The target is the antitoxin component of a toxin-antitoxin system from Bacteroidales.

Target sequence: MANEEILTYLQDVLDAINDVQSCFTDFPDSFDLFERDMMRKCVVERKTEIMGEAINRIRKVEPTLEIPNARAIIDTRNRIIHSYDNVQPAFLWSLVRRHIPQLKKDITRIITDYEELYNREQRITPGN

Starting minibinder: MSFNQLFNGNPKFRKEVIGALEGLFGGDENPKVTPEFFQDLKEKLRKAKSLEDAEKIIRDAAKEVDIPEEAVEDALEVLPHYFNRAAAQ

The predicted pose of the binder on its target:
């Protein structure tokens, strides 16, 4: 029950992370180019908002679940919601370069842990 | 025009610099990175005579609170970007 809902939100986070990273596969390591790239900035903003919403939903269902590197993502979502013109390009750059990769490691590990618990529970409860 | 003249006399440039540092140095679970840390950094930058002086101030402040080197490297890329753009106006 709670595991299925949390797995869904975790997958939403991971999908948004992968969408961001796919936009940067061949992108140069250059803040100057990123700062002028309206489309990539918009993708980072929108996908980070989606990540933050999914993480907030996880926290409502399972308040004790630790997601160590979620703070930058939540802060960005809150900035977008309160004022769309306050998200600095340097902050978005930091999300792409540091915070999203760190979050991906956390989310991947948590998904693996929850999938293992779910599979164990199915083996214990035969045929219902 | 010197860094401090531009920083003190151009609110947009000052806001861009401080906002960028908040974004690049924040977002971690670091109890030393506080509003007071950024206020102190801002006051030091008001006295920076050159871009090089400002870069040293940022590097020294980041060292005091254990800012990750990658974030420091990003700050040192971002600062000249905003400074050169503001100075050209």
């Amino acid at each position: 029950m709670a595991n299925e809902e949390i797995l869904t939100y975790l997958q939403d986070v991971l999908d948004a992370i992968n969408d961001v990273q796919s936009c940067f596969t061949d992108f140069p390591d250059s803040f100057d180019l990123f700062e002028r790239d309206m489309m990539r900035k918009c993708v980072v903003e929108r996908k980070t908002e989606i990540m933050g919403e999914a993480i907030n939903r996880i926290r409502k269902v399972e308040p004790t679940l630790e997601i160590p590197n979620a703070r930058a993502i939540i802060d960005t979502r809150n900035r977008i919601i309160h004022s769309y013109d306050n998200v600095q390009p340097a902050f978005l750059w930091s999300l792409v370069r540091r915070h999203i990769p760190q979050l991906k490691k956390d989310i991947t590990r948590i998904i693996t842990d929850y999938e293992e618990l779910y599979n164990r529970e199915q083996r214990i409860t035969p045929g219902n | 025009m010197s860094f401090n003249q531009l920083f003190n006399g151009n609110p947009k440039f000052r806001k861009e610099v401080i906002g960028a540092l908040e974004g690049l140095f924040g977002g971690d679970e670091n109890p030393k990175v506080t509003p007071e840390f950024f206020q102190d950094l801002k006051e030091k930058l008001r006295k920076a005579k050159s871009l090089e002086d400002a870069e040293k101030i940022i590097r020294d402040a980041a060292k005091e609170v254990d800012i990750p080197e990658e974030a420091v490297e990003d700050a040192l890329e971002v600062l000249p970007h905003y400074f050169n753009r503001a100075a050209a106006q």

All structures and binding outcomes described here are computed predictions, not measurements.

## Variant 1

The binder swaps E29→D and A71→W make the design less likely to bind, by the model. Originally, loop residue E29 only grazes target R71, and A71 in helix 5 grazes target R98. The variant has no reliable pose, so the cause is unclear. The starting design remains the reference, the best design so far, on which the next swaps are made.

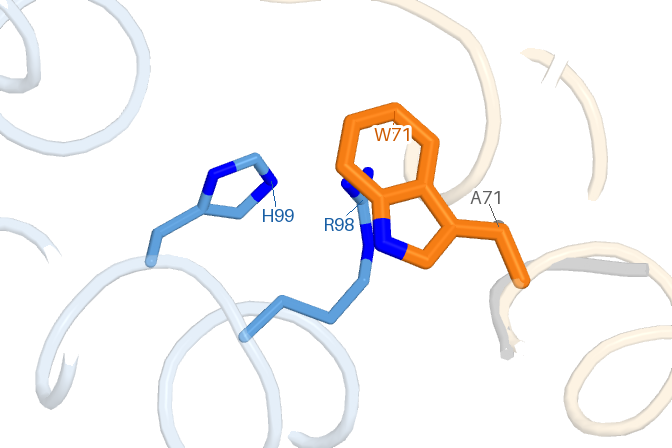
A71→W overlaid on the earlier pose near target R98 and H99, with the old side chain gray, the new one orange and target residues blue. Each close-up shows one of several predicted models, with close polar atoms joined by dashes; the description keeps to bonds found in a majority of the models.

## Variant 2

With G23→A, L24→F and R46→E, the model finds binding far more likely. In helix 2, G23 hardly reaches target F91, whereas A23 rests against target A90 and F91 and makes a backbone hydrogen bond to S94. Binder position 24 trades target A90 for W93 and S94, adding a backbone hydrogen bond to R98. Position 46, in helix 3, has no lasting contact either way.

Elsewhere, binder P68 replaces E70 against target R98, and binder V78 leaves target A90. The extra nonpolar surface on helix 2 plausibly drives the gain, though no swap is tested alone. All three enter the reference.

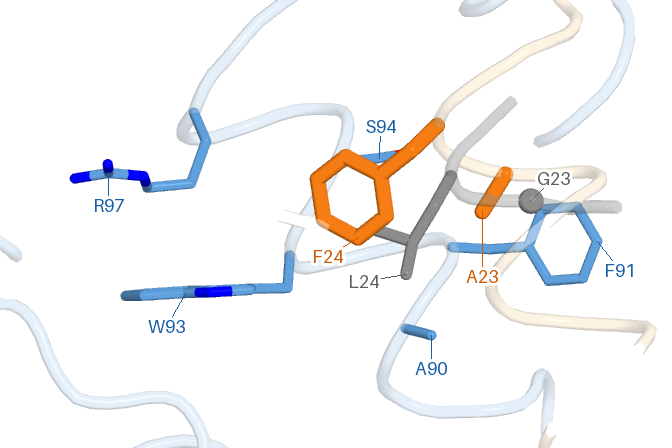
L24→F and G23→A with target A90, F91, W93, S94 and R97.

## Variant 3

Pairing E22→K with G27→Y leaves the design far less likely to bind, by the model. In the reference, E22 of helix 2 brushes target R79 and F91, while loop residue G27 skims target R71, A72 and H99. A lysine near target R79 could be repelled, but without a dependable pose the two swaps cannot be disentangled. Neither is kept.

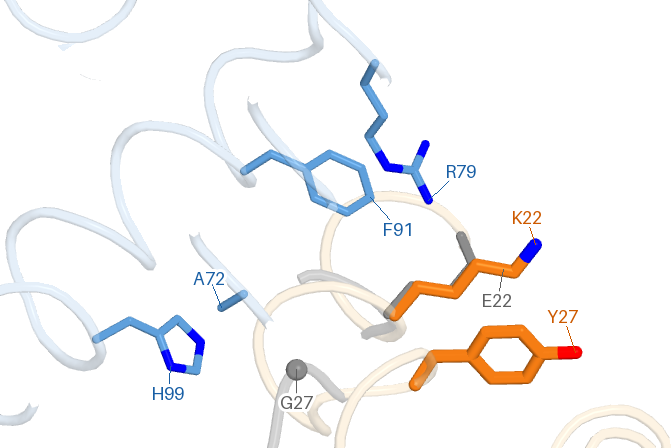
G27→Y and E22→K overlaid on the earlier pose, near target A72, R79, F91 and H99.

## Variant 4

The model rates binding far less likely after F25→M, E29→K and Y82→F. Beforehand, F25 in helix 2 lightly touches target R98, binder E29 skirts target P68 and R71, and Y82 in helix 5 lies against target F31. The variant cannot be placed with confidence. Positive charge near target R71 is one possible liability, and the reference stands.

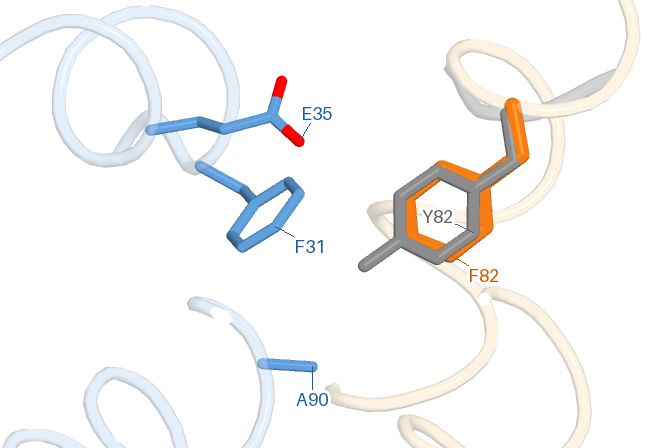
Y82→F overlaid on the earlier pose, near target F31, E35 and A90.

## Variant 5

A20→L, G27→A and E77→M give a design predicted to be far less likely to bind. Binder positions 20, in helix 2, and 27 stay marginal. In helix 5, E77 only grazes target D29, but M77 settles against target W93, S94, R97 and R98 in a shifted pose. Binder F24 moves from target W93 to A90 and F91, and the backbone hydrogen bonds to target S94 and R98 disappear. Methionine may be competing for the surface that F24 occupied. The swaps are dropped.

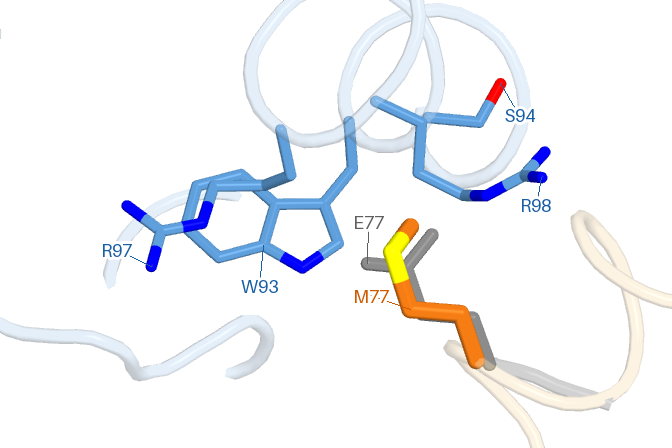
E77→M with target W93, S94, R97 and R98, the old binder overlaid on the new pose.

## Variant 6

Carrying K15→Q and G27→Y, the design is more likely to bind, by the model. Position 15 in helix 2 stays at the fringe of target Q88. Binder Y27 lies against target R71, A72, D75 and F91, with a hydrogen bond to D75 and a backbone hydrogen bond to R71. Binder G26 also gains a backbone bond to target R71, although target R98 loses its bond to binder F24 and its contact with binder P68.

A broad ring with a polar tip seems well suited to this mixed surface. Since variant 3 contains the same tyrosine, suspicion there now falls on E22→K. Both Q15 and Y27 join the reference.

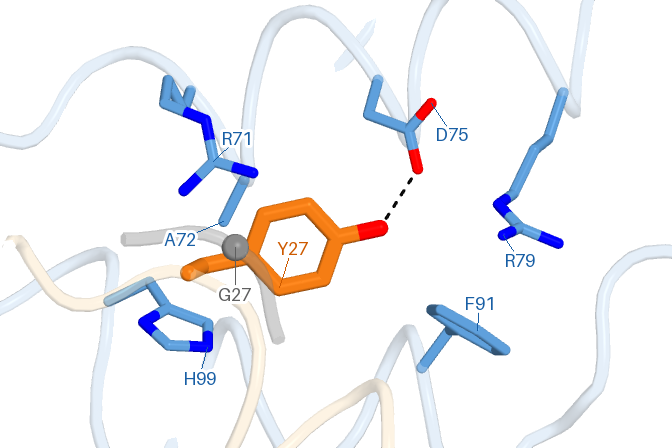
G27→Y with target R71, A72, D75, R79, F91 and H99.

## Variant 7

Y27→R with E46→R makes binding far less likely in the model, and no credible pose emerges. Binder position 46 has shown no stable contact as either residue, so Y27→R is the likelier cause. It removes the ring lying against target A72 and F91 and brings positive charge near target R71. The reference is unchanged.

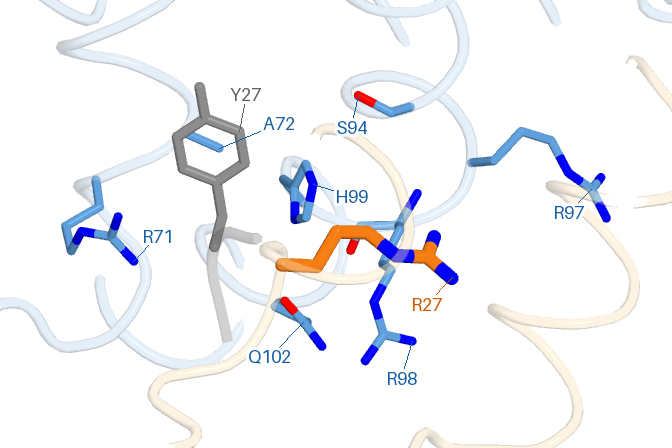
Y27→R overlaid on the earlier pose, with target residues including R71, A72, R98 and H99.

## Variant 8

After A23→G and H81→Y, the design is far less likely to bind, by the model. Binder position 23 keeps the backbone hydrogen bond it now makes to target H99 but loses its packing against F91. In helix 5, H81 contacts target F31, D32 and E35 and hydrogen-bonds to both acids; Y81 keeps all of this except the bond to D32. Binder G26 also loses its bond to target R71. Either swap could be costly, and glycine may loosen helix 2. Both are discarded.

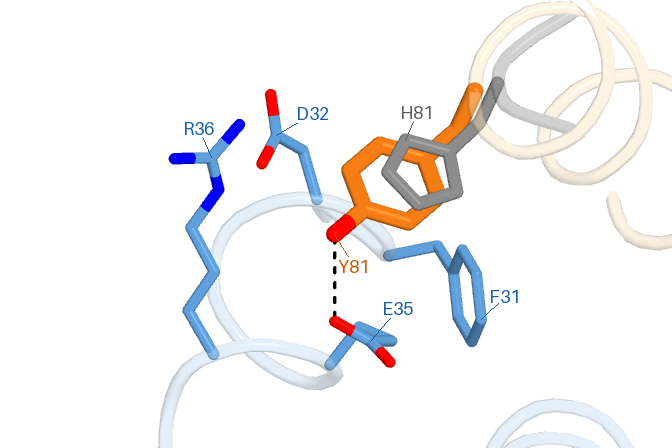
H81→Y with target F31, D32, E35 and R36.

## Variant 9

The swaps A23→F and D74→P make predicted binding far less likely. The binder adopts a different pose, with F23 against target R79, S83, V87 and F91. In helix 5, D74 had formed a salt bridge with target R97, while P74 meets target F91 instead. Phenylalanine may be too large for the original fit, and proline both removes a charge and tends to disrupt helices. The reference holds.

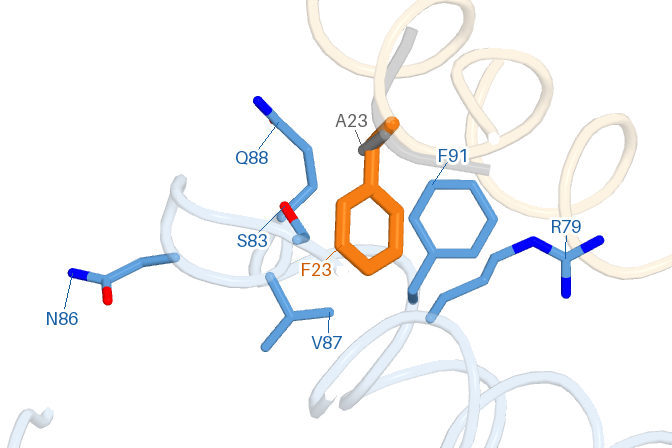
A23→F with target residues including R79, S83, V87 and F91, the old binder overlaid on the new pose.

## Variant 10

By the model, G19→F together with Y82→K is far less likely to bind. In helix 2, F19 reaches target R79, Q88 and F91, where glycine made little contact. Binder position 82 exchanges packing against target F31 for a salt bridge with E35, and neighbouring binder H81 stops packing against both. Disturbance around target F31 may outweigh the new contacts. Neither swap is retained.

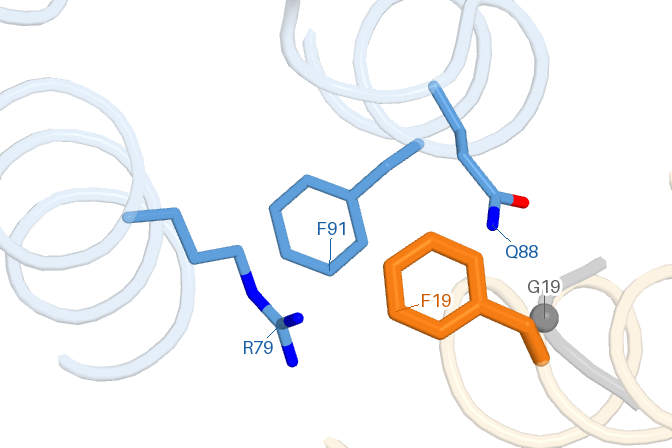
G19→F with target R79, Q88 and F91.

## Variant 11

E77→D and P80→A, both in helix 5, yield a design that the model finds more likely to bind. In the current reference, E77 lies against target S30 and F31 and hydrogen-bonds to the F31 backbone. The shorter D77 keeps only the bond, and binder position 80 has no persistent contact before or after.

Farther away, binder F24 and P68 recover their contacts with target R98, and binder E29 meets target P68. The local contacts do not explain the gain, though removing proline may steady the helix. This variant becomes the reference.

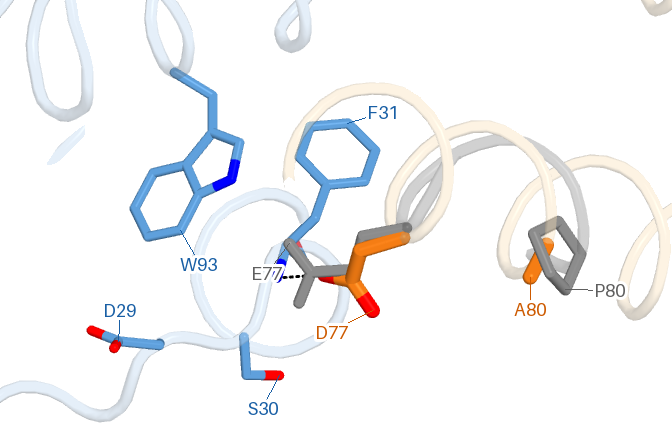
E77→D and P80→A with target D29, S30, F31 and W93.

## Variant 12

With E16→R and D28→E, the design is about as likely to bind as before, by the model. Position 16 in helix 2 still only brushes target Q88. In the loop, E28 preserves the salt bridge from D28 to target R98 and adds a hydrogen bond to Q102. Bonds lost between binder F24 and target R98, and binder H81 and target E35, may offset that. The reference stays.

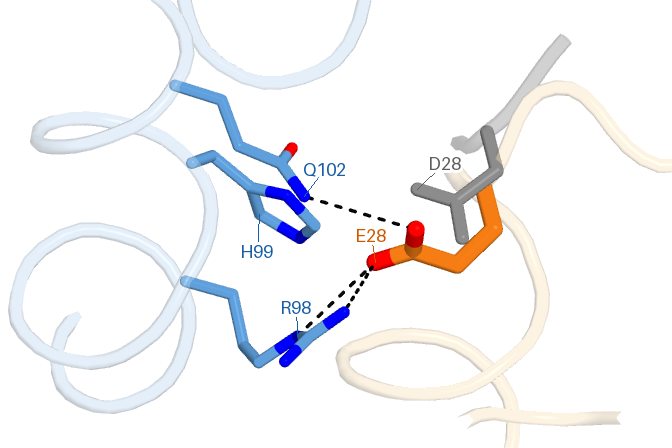
D28→E with target R98, H99 and Q102.

## Variant 13

Combining D77→F and R85→L makes the design far less likely to bind in the model, with no trustworthy pose. In the reference, these helix 5 residues supply a hydrogen bond to the backbone of target F31 and a salt bridge to target E35, respectively. Nonpolar side chains can make neither, which plausibly accounts for the decline. Both swaps are dropped.

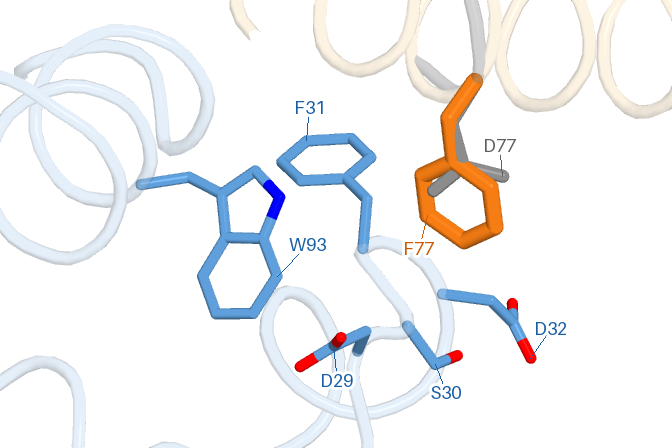
D77→F overlaid on the earlier pose, near target D29, S30, F31, D32 and W93.

## Variant 14

G19→W and E29→V leave the predicted likelihood of binding about the same. Binder W19 turns a glancing contact with target Q88 and F91 into packing. Meanwhile, V29 only skims target P68, on which E29 rested, and binder P68 leaves target R98. Gains and losses may cancel, and the reference is retained. Tolerance of this large ring suggests that Y82→K is the greater problem in variant 10.

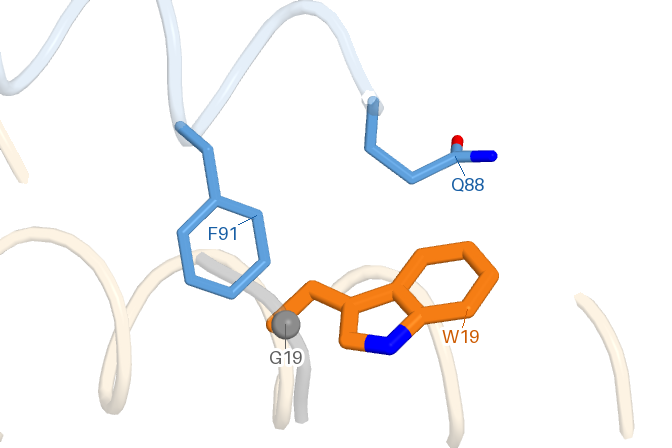
G19→W with target Q88 and F91.

## Variant 15

The model judges Q15→S with Y82→L roughly as likely to bind as the reference. Binder position 15 remains peripheral to target Q88, and L82 gives up the contact that tyrosine made with target F31. That contact therefore looks dispensable, so any harm from K82 may come from its charge or its effect on binder H81. Neither swap is carried forward.

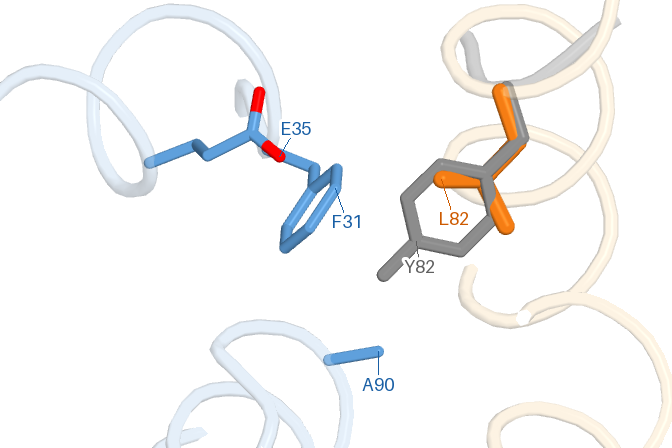
Y82→L with target F31, E35 and A90.

## Variant 16

A23→V, Y27→W and V78→I make binding far less likely, by the model. Binder V23 touches target F91 and S94 but lacks the backbone hydrogen bonds that A23 made to S94 and H99. Binder W27 covers target A72, D75, F91, L95 and H99, yet the bonds to R71 and D75 vanish. In helix 5, I78 extends from target F31 to A90 and W93. Broader packing apparently cannot repay the lost hydrogen bonds, and the reference stands.

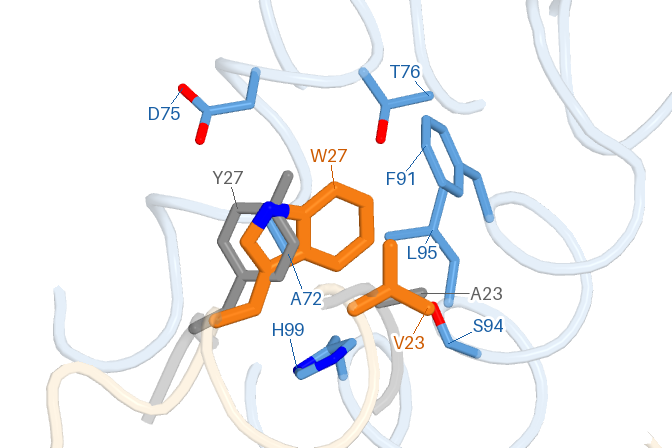
Y27→W and A23→V with target residues including A72, D75, F91, S94 and H99.

## Variant 17

With Y27→L and V78→F, the design is predicted to be far less likely to bind. Binder L27 still meets target D75 and F91 but makes none of tyrosine's hydrogen bonds. Binder F78 spreads beyond target F31 to A90 and W93. The pose shifts, separating binder A23 from target F91 and H99, and binder F24 from target W93. Lost polar anchoring and crowding at position 78 may both contribute, and the swaps are not kept.

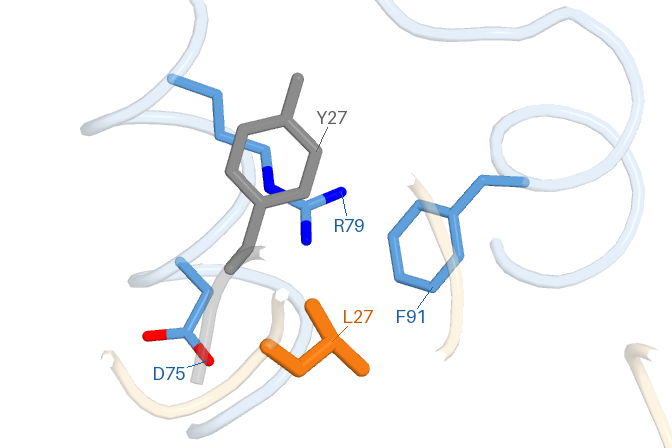
Y27→L with target D75, R79 and F91, the old binder overlaid on the new pose.

## What the target favors

The best design is variant 11, which the model finds far more likely to bind than the start, with a confidently predicted interface. It carries K15→Q, G23→A, L24→F, G27→Y, R46→E, E77→D and P80→A.

Final sequence: MSFNQLFNGNPKFRQEVIGALEAFFGYDENPKVTPEFFQDLKEKLEKAKSLEDAEKIIRDAAKEVDIPEEAVEDALDVLAHYFNRAAAQ

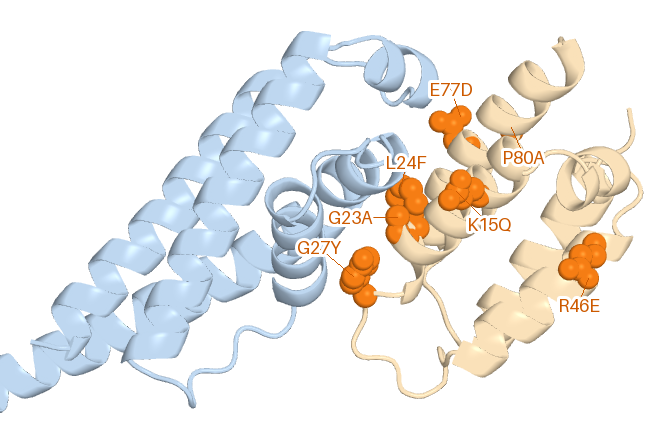
The final complex, with the target pale blue, the binder pale orange and side chains that differ from the start as orange spheres.

Along binder helix 2 and the following loop, the predictions favor a small alanine at 23 against target F91, phenylalanine at 24 against target W93 and S94, and tyrosine at 27 for both packing and a hydrogen bond to target D75. Backbone hydrogen bonds tie this stretch to target R71, S94, R98 and H99. Either acidic residue at binder position 28 pairs with target R98.

Along helix 5, the favored pattern is aspartate at 74 for target R97, aspartate at 77 for the target F31 backbone, valine at 78 against that same residue, histidine at 81 for target D32 and E35, and arginine at 85 for target E35, with alanine in place of proline at 80. Binder positions 15, 16 and 19 look permissive, and 82 accepts leucine.

Because the swaps come in groups, the cautions are inferences. The predictions disfavor lysine at binder positions 22 and 82, proline at 74, glycine or larger side chains in place of A23, extra bulk at 78, replacement of Y27, and nonpolar residues at 77 or 85. Added packing tends to fare poorly when it costs hydrogen bonds or moves the binder out of its pose.